# Side-chain swaps in a minibinder against TsaE

A helical glutamate, paired with arginines of the binder in the starting model, marked the site studied here on TsaE, a bacterial tRNA threonylcarbamoyladenosine biosynthesis protein. Around it lay more acidic residues, several hydrophobic side chains and an exposed strand edge.

Target sequence: MKLKQMLFSSPEQTKNFARKVAALLKPRDIVILRGELGAGKTLFVQGLAEGLGVSDPELVRSPTFTLIHEYQGKLPLFHFDFYRLENVQEALALGLDEYFEGEGVSVIEWGNKFPTVLPERAYVIELKVISEAVREIILSPNIREKLQC

Starting 68-residue minibinder: MRELVIVFQFILPDGEVVGPFVYRFPRGSGEMREHARRARRFRRFLREQPRPLTAEEFERAFYRFMGR

Backbone model:
Amino acid sequence: MKLKQMLFSSPEQTKNFARKVAALLKPRDIVILRGELGAGKTLFVQGLAEGLGVSDPELVRSPTFTLIHEYQGKLPLFHFDFYRLENVQEALALGLDEYFEGEGVSVIEWGNKFPTVLPERAYVIELKVISEAVREIILSPNIREKLQC
Amino acid sequence: MRELVIVFQFILPDGEVVGPFVYRFPRGSGEMREHARRARRFRRFLREQPRPLTAEEFERAFYRFMGR
């Protein structure tokens, strides 16, 4: 019996998986990325952007110092990083409903900081550092079911 | 002073890059929701166009909706 553990040992594997995820995403889908600093969250977003048809996914950069980056592929990609937000009122003040109910896909780093602002329908993907070269990917049931893995 | 920053960078279907457009807000600003509404209106405008905008048209439209 094969375990449902997903282990990635290279940036290419992380981006390949993200492209596979992107193929399932539809307008108004939300992806919450969890993981410690350096777990590969921005690399994952680069793969999502590539899978959504963003022409130069290497332009995707962490919005940690900023807050929101918007990219255009087949759908708009809204890349949030809540790291620098200090409280839930700041998150609410962003006008998240204008993004979540729009025509694009939202990907949110550090979204677990303010879970009450996130719809229950969101997919959760956690990147865990196992070793210097190895990451484990953990999926919420709703996206695991869609990937049929 | 502490700021929150929103950056727009668009990569058009033909690969041409438009942006970055940088908007800065002091913490506690009440302007970010209206900013998000303008962005949504711009995206609606794009959807309603009969054909893709050129990069120049895109940039002009972006500033018309979002302001400088």

The binder's first strand ran along target Thr66 to Gln72, and its first helix crossed that glutamate, Glu98. All structures and binding outcomes were computational estimates, and none was measured. Each trial was made on, and compared with, the best design up to that point, called the parent sequence.

## Trial 1: Val7 to Tyr and Phe8 to Arg

In the binder's first strand, Val7 touched target Thr66 and His69 and made backbone hydrogen bonds with Ile68 and Glu70. Binder Phe8 lay against target Glu70. Relative to the parent sequence, the variant was predicted to bind tighter, and both swaps were kept. Tyr7 retained only the Thr66 contact in this model, while Arg8 formed a salt bridge with target Glu70 and a hydrogen bond to Tyr99. Giving the carboxylate a charged partner plausibly helped, although neither swap was tested alone.

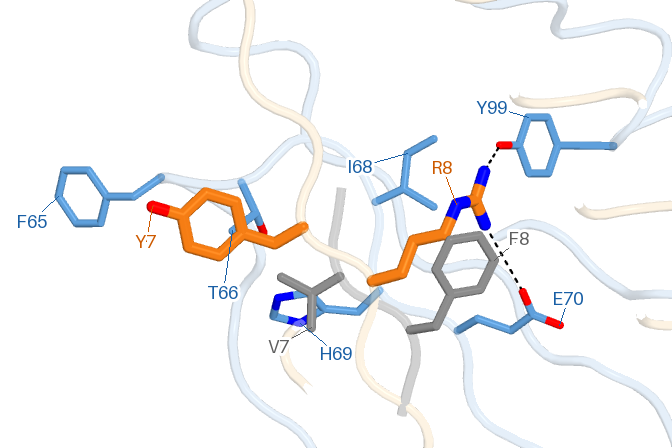
Val7 to Tyr and Phe8 to Arg near target Thr66, His69, Glu70 and Tyr99, with old side chains gray, new ones orange and target residues blue. The close-ups each come from a single predicted structure, whose polar contacts are dashed; the text goes by what most predictions agree on, which may be fewer bonds.

## Trial 2: Ile11 to Thr, Leu12 to Lys and Arg40 to Tyr

Binder Ile11 touched target Val54, Leu59 and Tyr71, and the backbone of binder Leu12 bonded to target Ser55. In the binder's first helix, Arg40 paired with target Glu98 and bonded to the Glu101 backbone. Predicted binding trailed that of the parent sequence. The variant could not be placed reliably, so the loss of hydrophobic contact or a salt bridge remained only a possible cause.

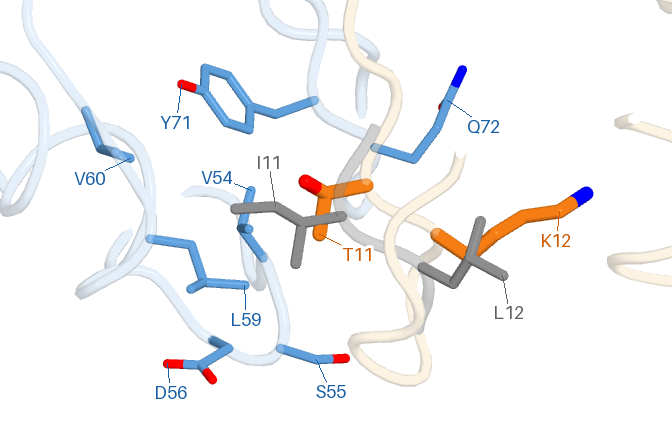
Ile11 to Thr and Leu12 to Lys near target Val54, Ser55, Leu59 and Tyr71.

## Trial 3: Leu4 to Trp

Leu4, early in the binder's first strand, rested on target Leu67 and Leu85. Introduced alone, tryptophan gave an improved predicted affinity and was carried forward. Trp4 preserved those contacts and also reached target Arg84, suggesting that its broad ring covered this largely hydrophobic patch more fully.

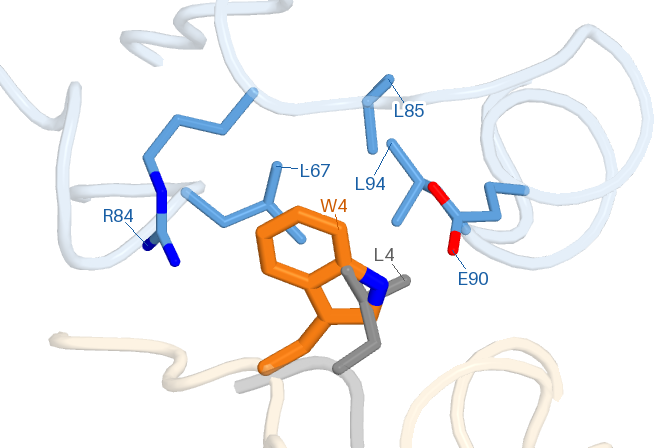
Leu4 to Trp near target Leu67, Arg84 and Leu85.

## Trial 4: Arg37 to Leu

Arg37, in the binder's first helix, lay against target Glu98 in a salt bridge. Introducing leucine sharply lowered the computed affinity. No dependable arrangement of the complex emerged. Leucine cannot pair with a carboxylate, which was the likely cost.

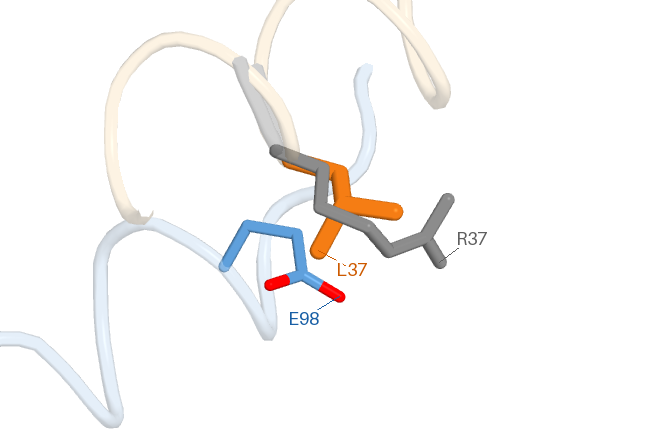
Arg37 to Leu beside target Glu98.

## Trial 5: Tyr7 to Glu, Gln9 to Glu and Met32 to Pro

In the current parent sequence, Tyr7 touched target His69 and, like binder Gln9, made backbone bonds to the target strand. Binder Met32 met target Leu94. The variant was expected to bind worse. Those contacts survived, with added hydrogen bonds to target His69 and Gln72, although binder Trp4 left target Arg84. Negative charge near an acidic surface, or proline within a helix, may have outweighed the new bonds.

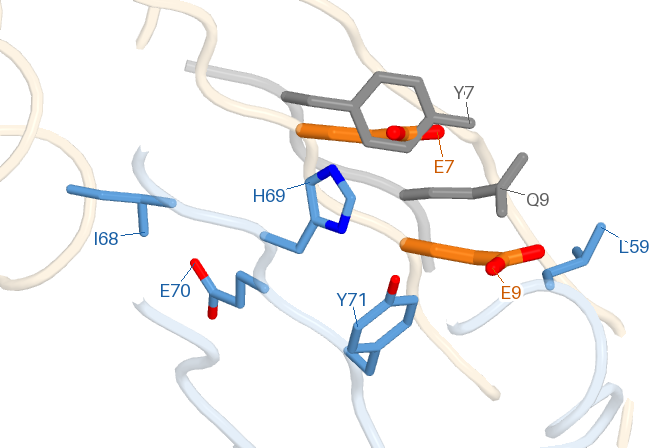
Tyr7 to Glu and Gln9 to Glu along target Ile68, His69, Glu70 and Tyr71.

## Trial 6: Met32 to Leu

Met32 reached from the binder's first helix to target Leu94. The variant and the parent sequence were predicted to bind about equally, and the swap was not adopted in this trial. Leu32 held the same contact, while binder Trp4 lost touch with target Arg84. Either hydrophobic side chain apparently served.

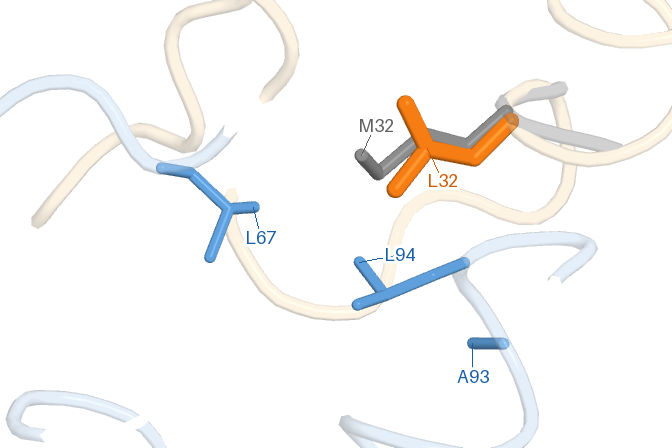
Met32 to Leu near target Leu67, Ala93 and Leu94.

## Trial 7: Ile6 to Arg

Ile6, in the binder's first strand, sat against target Ile68. Modelled binding fell far behind that of the parent sequence. The variant's position was uncertain, but a long, charged side chain was probably a poor match for this hydrophobic contact, despite the acids nearby.

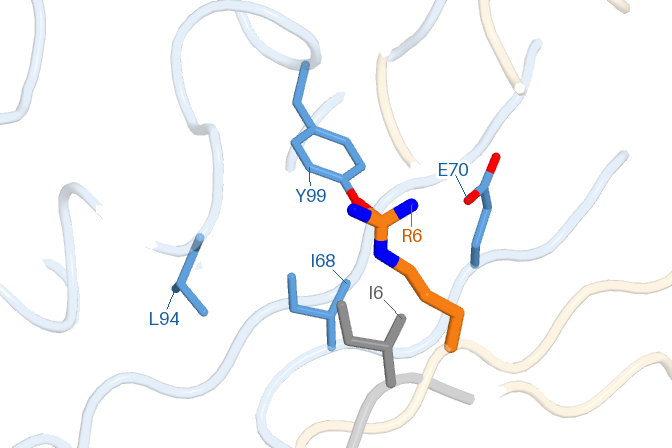
Ile6 to Arg near target Ile68, Glu70, Leu94 and Tyr99.

## Trial 8: Arg2 to His and Arg8 to Lys

Arg2, in a binder loop, paired with target Glu86 but lay near the like charge of Arg84. Binder Arg8 engaged target Glu70 and Tyr99. Together, the swaps left predicted affinity about the same and were not kept. His2 only grazed target Arg84, and Lys8 retained the Glu70 salt bridge without the Tyr99 bond. Lysine seemed an adequate substitute, and at position 2 the lost attraction and relieved repulsion may have cancelled.

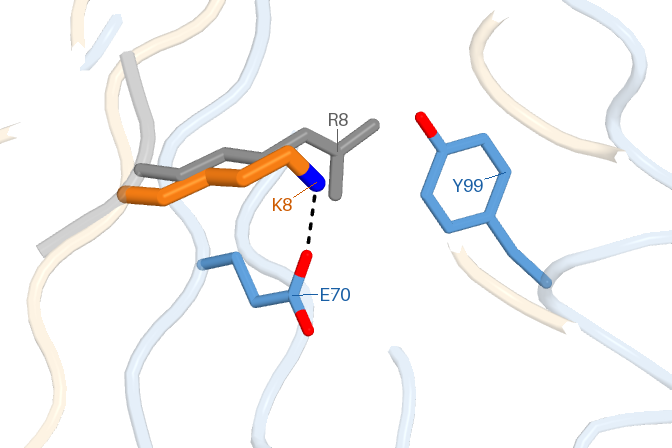
Arg8 to Lys beside target Glu70 and Tyr99.

## Trial 9: Trp4 to Ser, Val5 to Tyr and Arg27 to His

Binder Trp4 covered target Leu67, Arg84 and Leu85, and binder Val5 made a backbone bond with target Thr66. Arg27, in a binder loop, formed salt bridges with target Glu86 and Glu90. The swaps greatly lowered predicted affinity. Ser4 and Tyr5 merely brushed target Leu67, and His27 kept only Glu90, now through a hydrogen bond. Hydrophobic cover, strand pairing and charge pairing all receded, and any could have contributed.

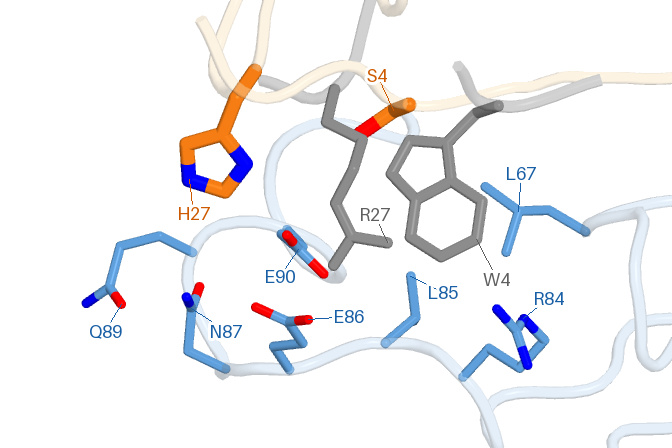
Arg27 to His and Trp4 to Ser near target Leu67, Leu85, Glu86 and Glu90.

## Trial 10: Ile6 to Met, Phe10 to Met and Arg37 to Gln

Binder Ile6, Phe10 and Arg37 contacted target Ile68, Glu70 and Glu98, respectively. The variant was predicted to bind worse. Met6 touched target Ile68 and Tyr99, Met10 scarcely reached Gln72, and Gln37 stayed against Glu98 without a salt bridge. Neighboring contacts also shifted. The missing charge at position 37 was a plausible cause, consistent with the leucine swap there, but was not isolated.

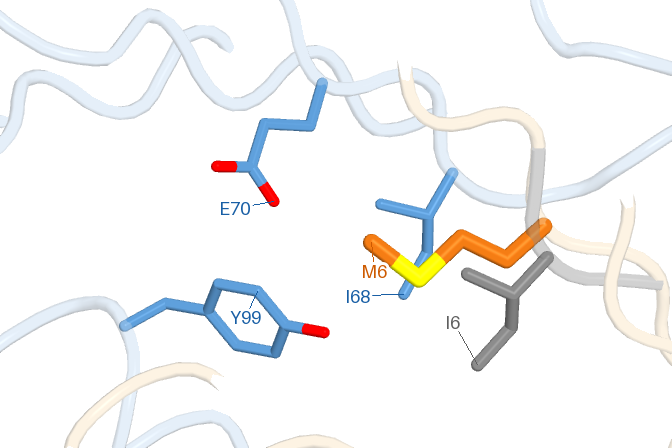
Ile6 to Met near target Ile68, Glu70 and Tyr99.

## Trial 11: Arg27 to Gly and Arg40 to Glu

Binder Arg27 paired with target Glu86 and Glu90, and binder Arg40 with target Glu98. Compared with the parent sequence, the variant was computed to bind far more weakly. Its contacts could not be assigned with confidence. Removing both positive charges and directing a carboxylate toward target Glu98 probably spoiled the electrostatic match.

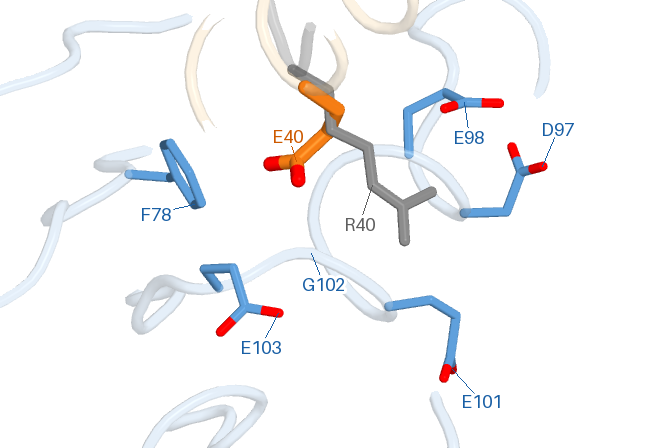
Arg40 to Glu near target Asp97, Glu98, Glu101 and Glu103.

## Trial 12: Phe10 to Gln

Phe10, in the binder's first strand, leaned on target Glu70. Predicted binding fell short of that of the parent sequence. Gln10 touched target Gln72 instead, binder Tyr7 gained target Thr66, and binder Arg8 lost its bond to target Tyr99. The ring may have supported this stretch of strand better than a flexible glutamine or methionine.

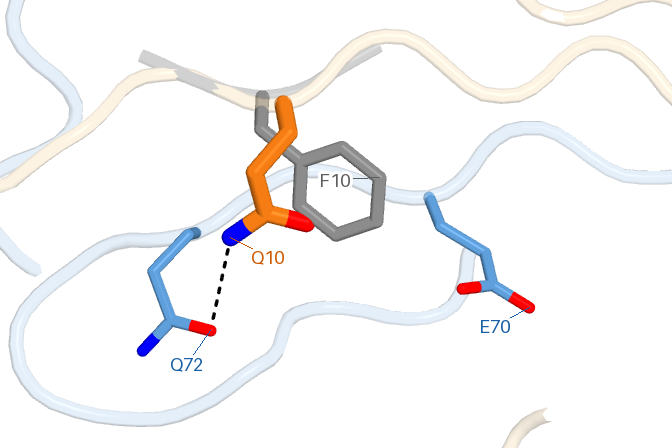
Phe10 to Gln beside target Glu70 and Gln72.

## Trial 13: Ile11 to Phe

Ile11, late in the binder's first strand, touched target Ser55 in this parent sequence. Placed here, phenylalanine gave a reduced predicted affinity. Yet Phe11 reached target Val54, Asp56, Leu59 and Tyr71, so the contacts did not explain the decline.

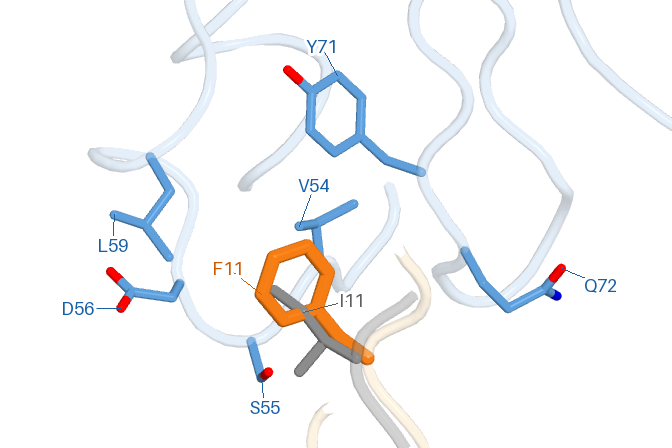
Ile11 to Phe near target Val54, Asp56, Leu59 and Tyr71.

## Trial 14: Ala36 to Lys

Ala36, in the binder's first helix, nestled against target Glu98 and Tyr99. Introducing lysine lowered the modelled affinity severely. The complex had no trustworthy geometry. The helix probably approached the target too closely here to accommodate a long side chain, even one of complementary charge.

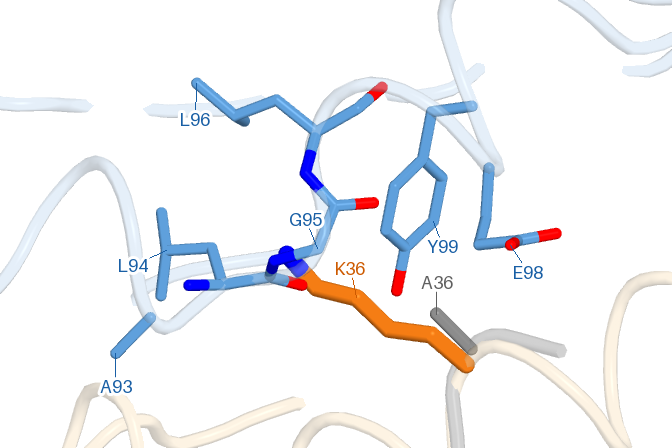
Ala36 to Lys, overlaid on the parent sequence's pose, near target Leu94, Gly95, Glu98 and Tyr99.

## Trial 15: Tyr7 to Asp and Arg8 to Lys

Binder Tyr7 touched target His69 and made backbone bonds with Ile68 and Glu70, while binder Arg8 engaged target Glu70 and Tyr99. The variant was expected to bind less well. Asp7 lost those backbone bonds and touched only target Thr66, whereas Lys8 kept the salt bridge. Because Lys8 had been tolerated in trial 8, aspartate, an acid and a poor strand former, was the likelier cause.

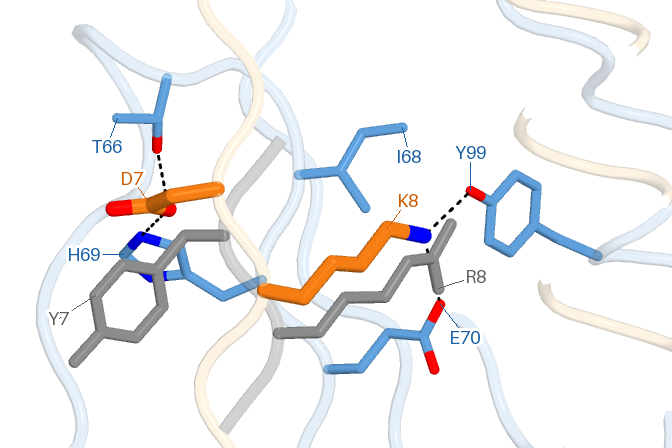
Tyr7 to Asp and Arg8 to Lys near target Thr66, His69, Glu70 and Tyr99.

## Trial 16: Ile11 to Leu, Met32 to Leu and His35 to Asn

Binder Ile11 and Met32 touched target Ser55 and Leu94, respectively, while His35, in the binder's first helix, had no consistent target contact. Against the parent sequence, the variant was predicted to bind much tighter, and all three swaps were kept. Leu11 met target Gln72, Leu32 stayed on Leu94, and Asn35 still lacked a steady partner.

Binder Val5 and Gln9 gained backbone bonds with target Ile68 and Gln72, and binder Arg40 reached target Gly102. Binder Trp4 and Phe10 left target Arg84 and Glu70. Fuller strand pairing may have underlain the gain. Leu32 alone had been neutral, which pointed to the other swaps or to the combination.

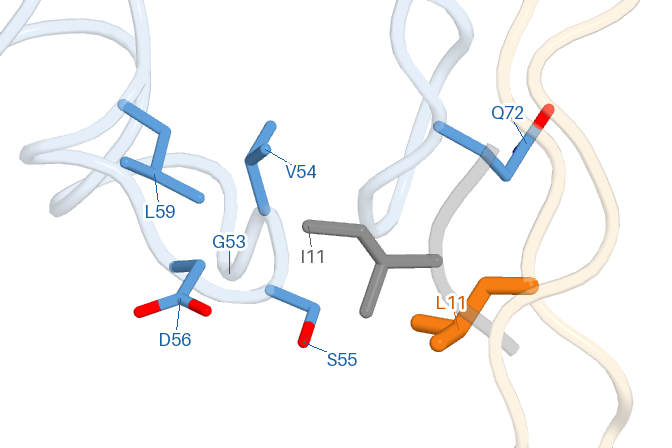
Ile11 to Leu near target Ser55, Leu59 and Gln72.

## Trial 17: Arg8 to His and Arg27 to Asn

Binder Arg8 formed a salt bridge with target Glu70, as binder Arg27 did with target Glu86 and Glu90. Computed binding lagged far behind that of the parent sequence. His8 and Asn27 hydrogen-bonded to target Glu70 and Glu90, respectively, and binder Val5 lost its backbone bond with target Ile68. Neutral hydrogen bonds apparently could not replace the charge pairs, although each swap's share was unresolved.

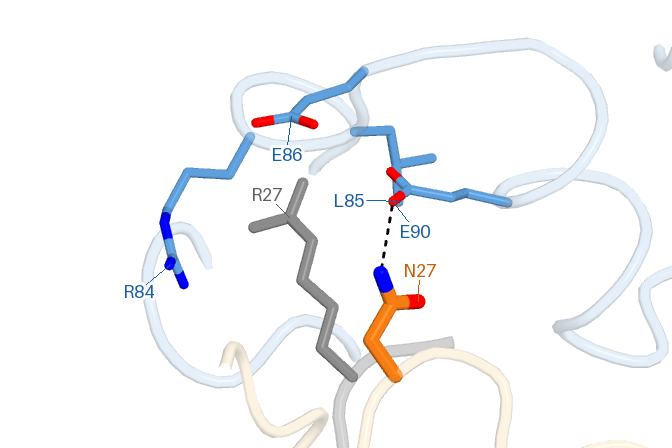
Arg27 to Asn near target Arg84, Glu86 and Glu90.

## Trial 18: Glu16 to Arg, Glu48 to Arg and Glu56 to Arg

These glutamates, in the binder's second strand, first helix and second helix, made no lasting contact with the target. Together, the swaps gave a lower predicted affinity. The arginines made no steady target contact either, so the interface offered no explanation.

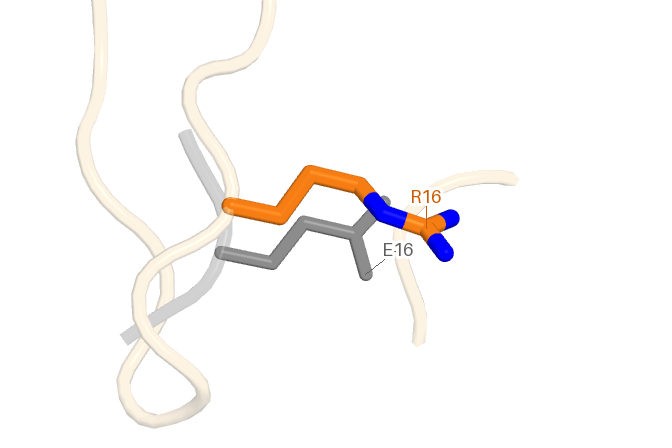
Glu16 to Arg, with no target residue near enough to be drawn.

## Trial 19: Trp4 to Leu, Tyr7 to Gln and Ala55 to Pro

Binder Trp4 now spanned target Leu67, Leu85, Glu90, Ala93 and Leu94, and binder Tyr7 lay over target Thr66 and His69. Ala55, in the binder's second helix, had no regular target contact. The swaps lowered predicted affinity steeply. Leu4 reached only target Leu67, Gln7 lost Thr66 but kept its backbone bonds, and Pro55 gained no partner. Reduced cover at position 4 fitted trial 3, though the other swaps may also have mattered.

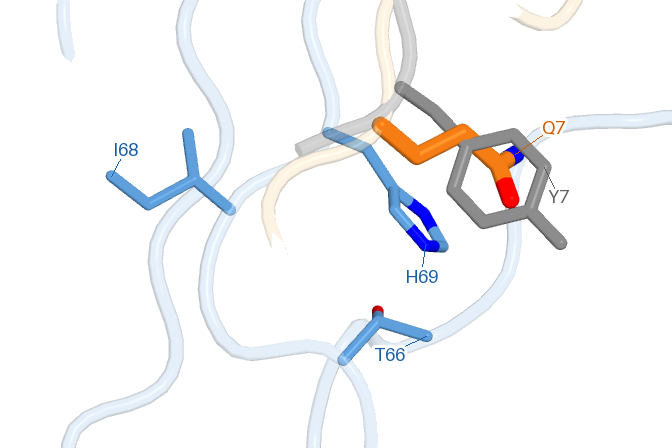
Tyr7 to Gln near target Thr66, Ile68 and His69.

## The final design and what the predictions favored

The best design came from trial 16 and was predicted to bind far better than the start, with a confidently modelled interface. It carried Leu4 to Trp, Val7 to Tyr, Phe8 to Arg, Ile11 to Leu, Met32 to Leu and His35 to Asn.

Final sequence: MREWVIYRQFLLPDGEVVGPFVYRFPRGSGELRENARRARRFRRFLREQPRPLTAEEFERAFYRFMGR

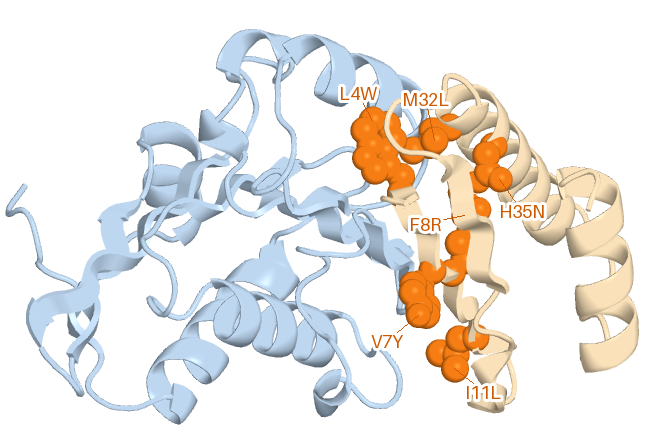
The final complex, with the target pale blue, the binder pale orange and side chains that differ from the start as orange spheres.

The predictions favored a binder strand paired through positions 5, 7 and 9 with target Thr66 to Gln72. Along it, they preferred a large aromatic at position 4 over the target's leucines, a hydrophobic residue at 6 against target Ile68, and phenylalanine at 10. Binder Tyr7 and Leu11 belonged to improved designs but were never isolated. On the binder helix, small alanine suited position 36, and either methionine or leucine suited 32.

They also favored positive charges placed directly against target acids: binder position 8 at Glu70, 27 at Glu86 and Glu90, and 37 and 40 at Glu98. Of these, only Arg37 was tested alone. Binder Arg33, Arg43 and Arg47 formed further salt bridges but were never varied.

The predictions disfavored variants that removed the charges at 8, 27, 37 or 40, put acids on the pairing strand or proline in a helix, or shrank Trp4, although most such swaps came in groups. Phenylalanine at 11 was disfavored on its own. Despite the acidic site, so was positive charge added at the close contacts of positions 6 and 36 or away from the interface.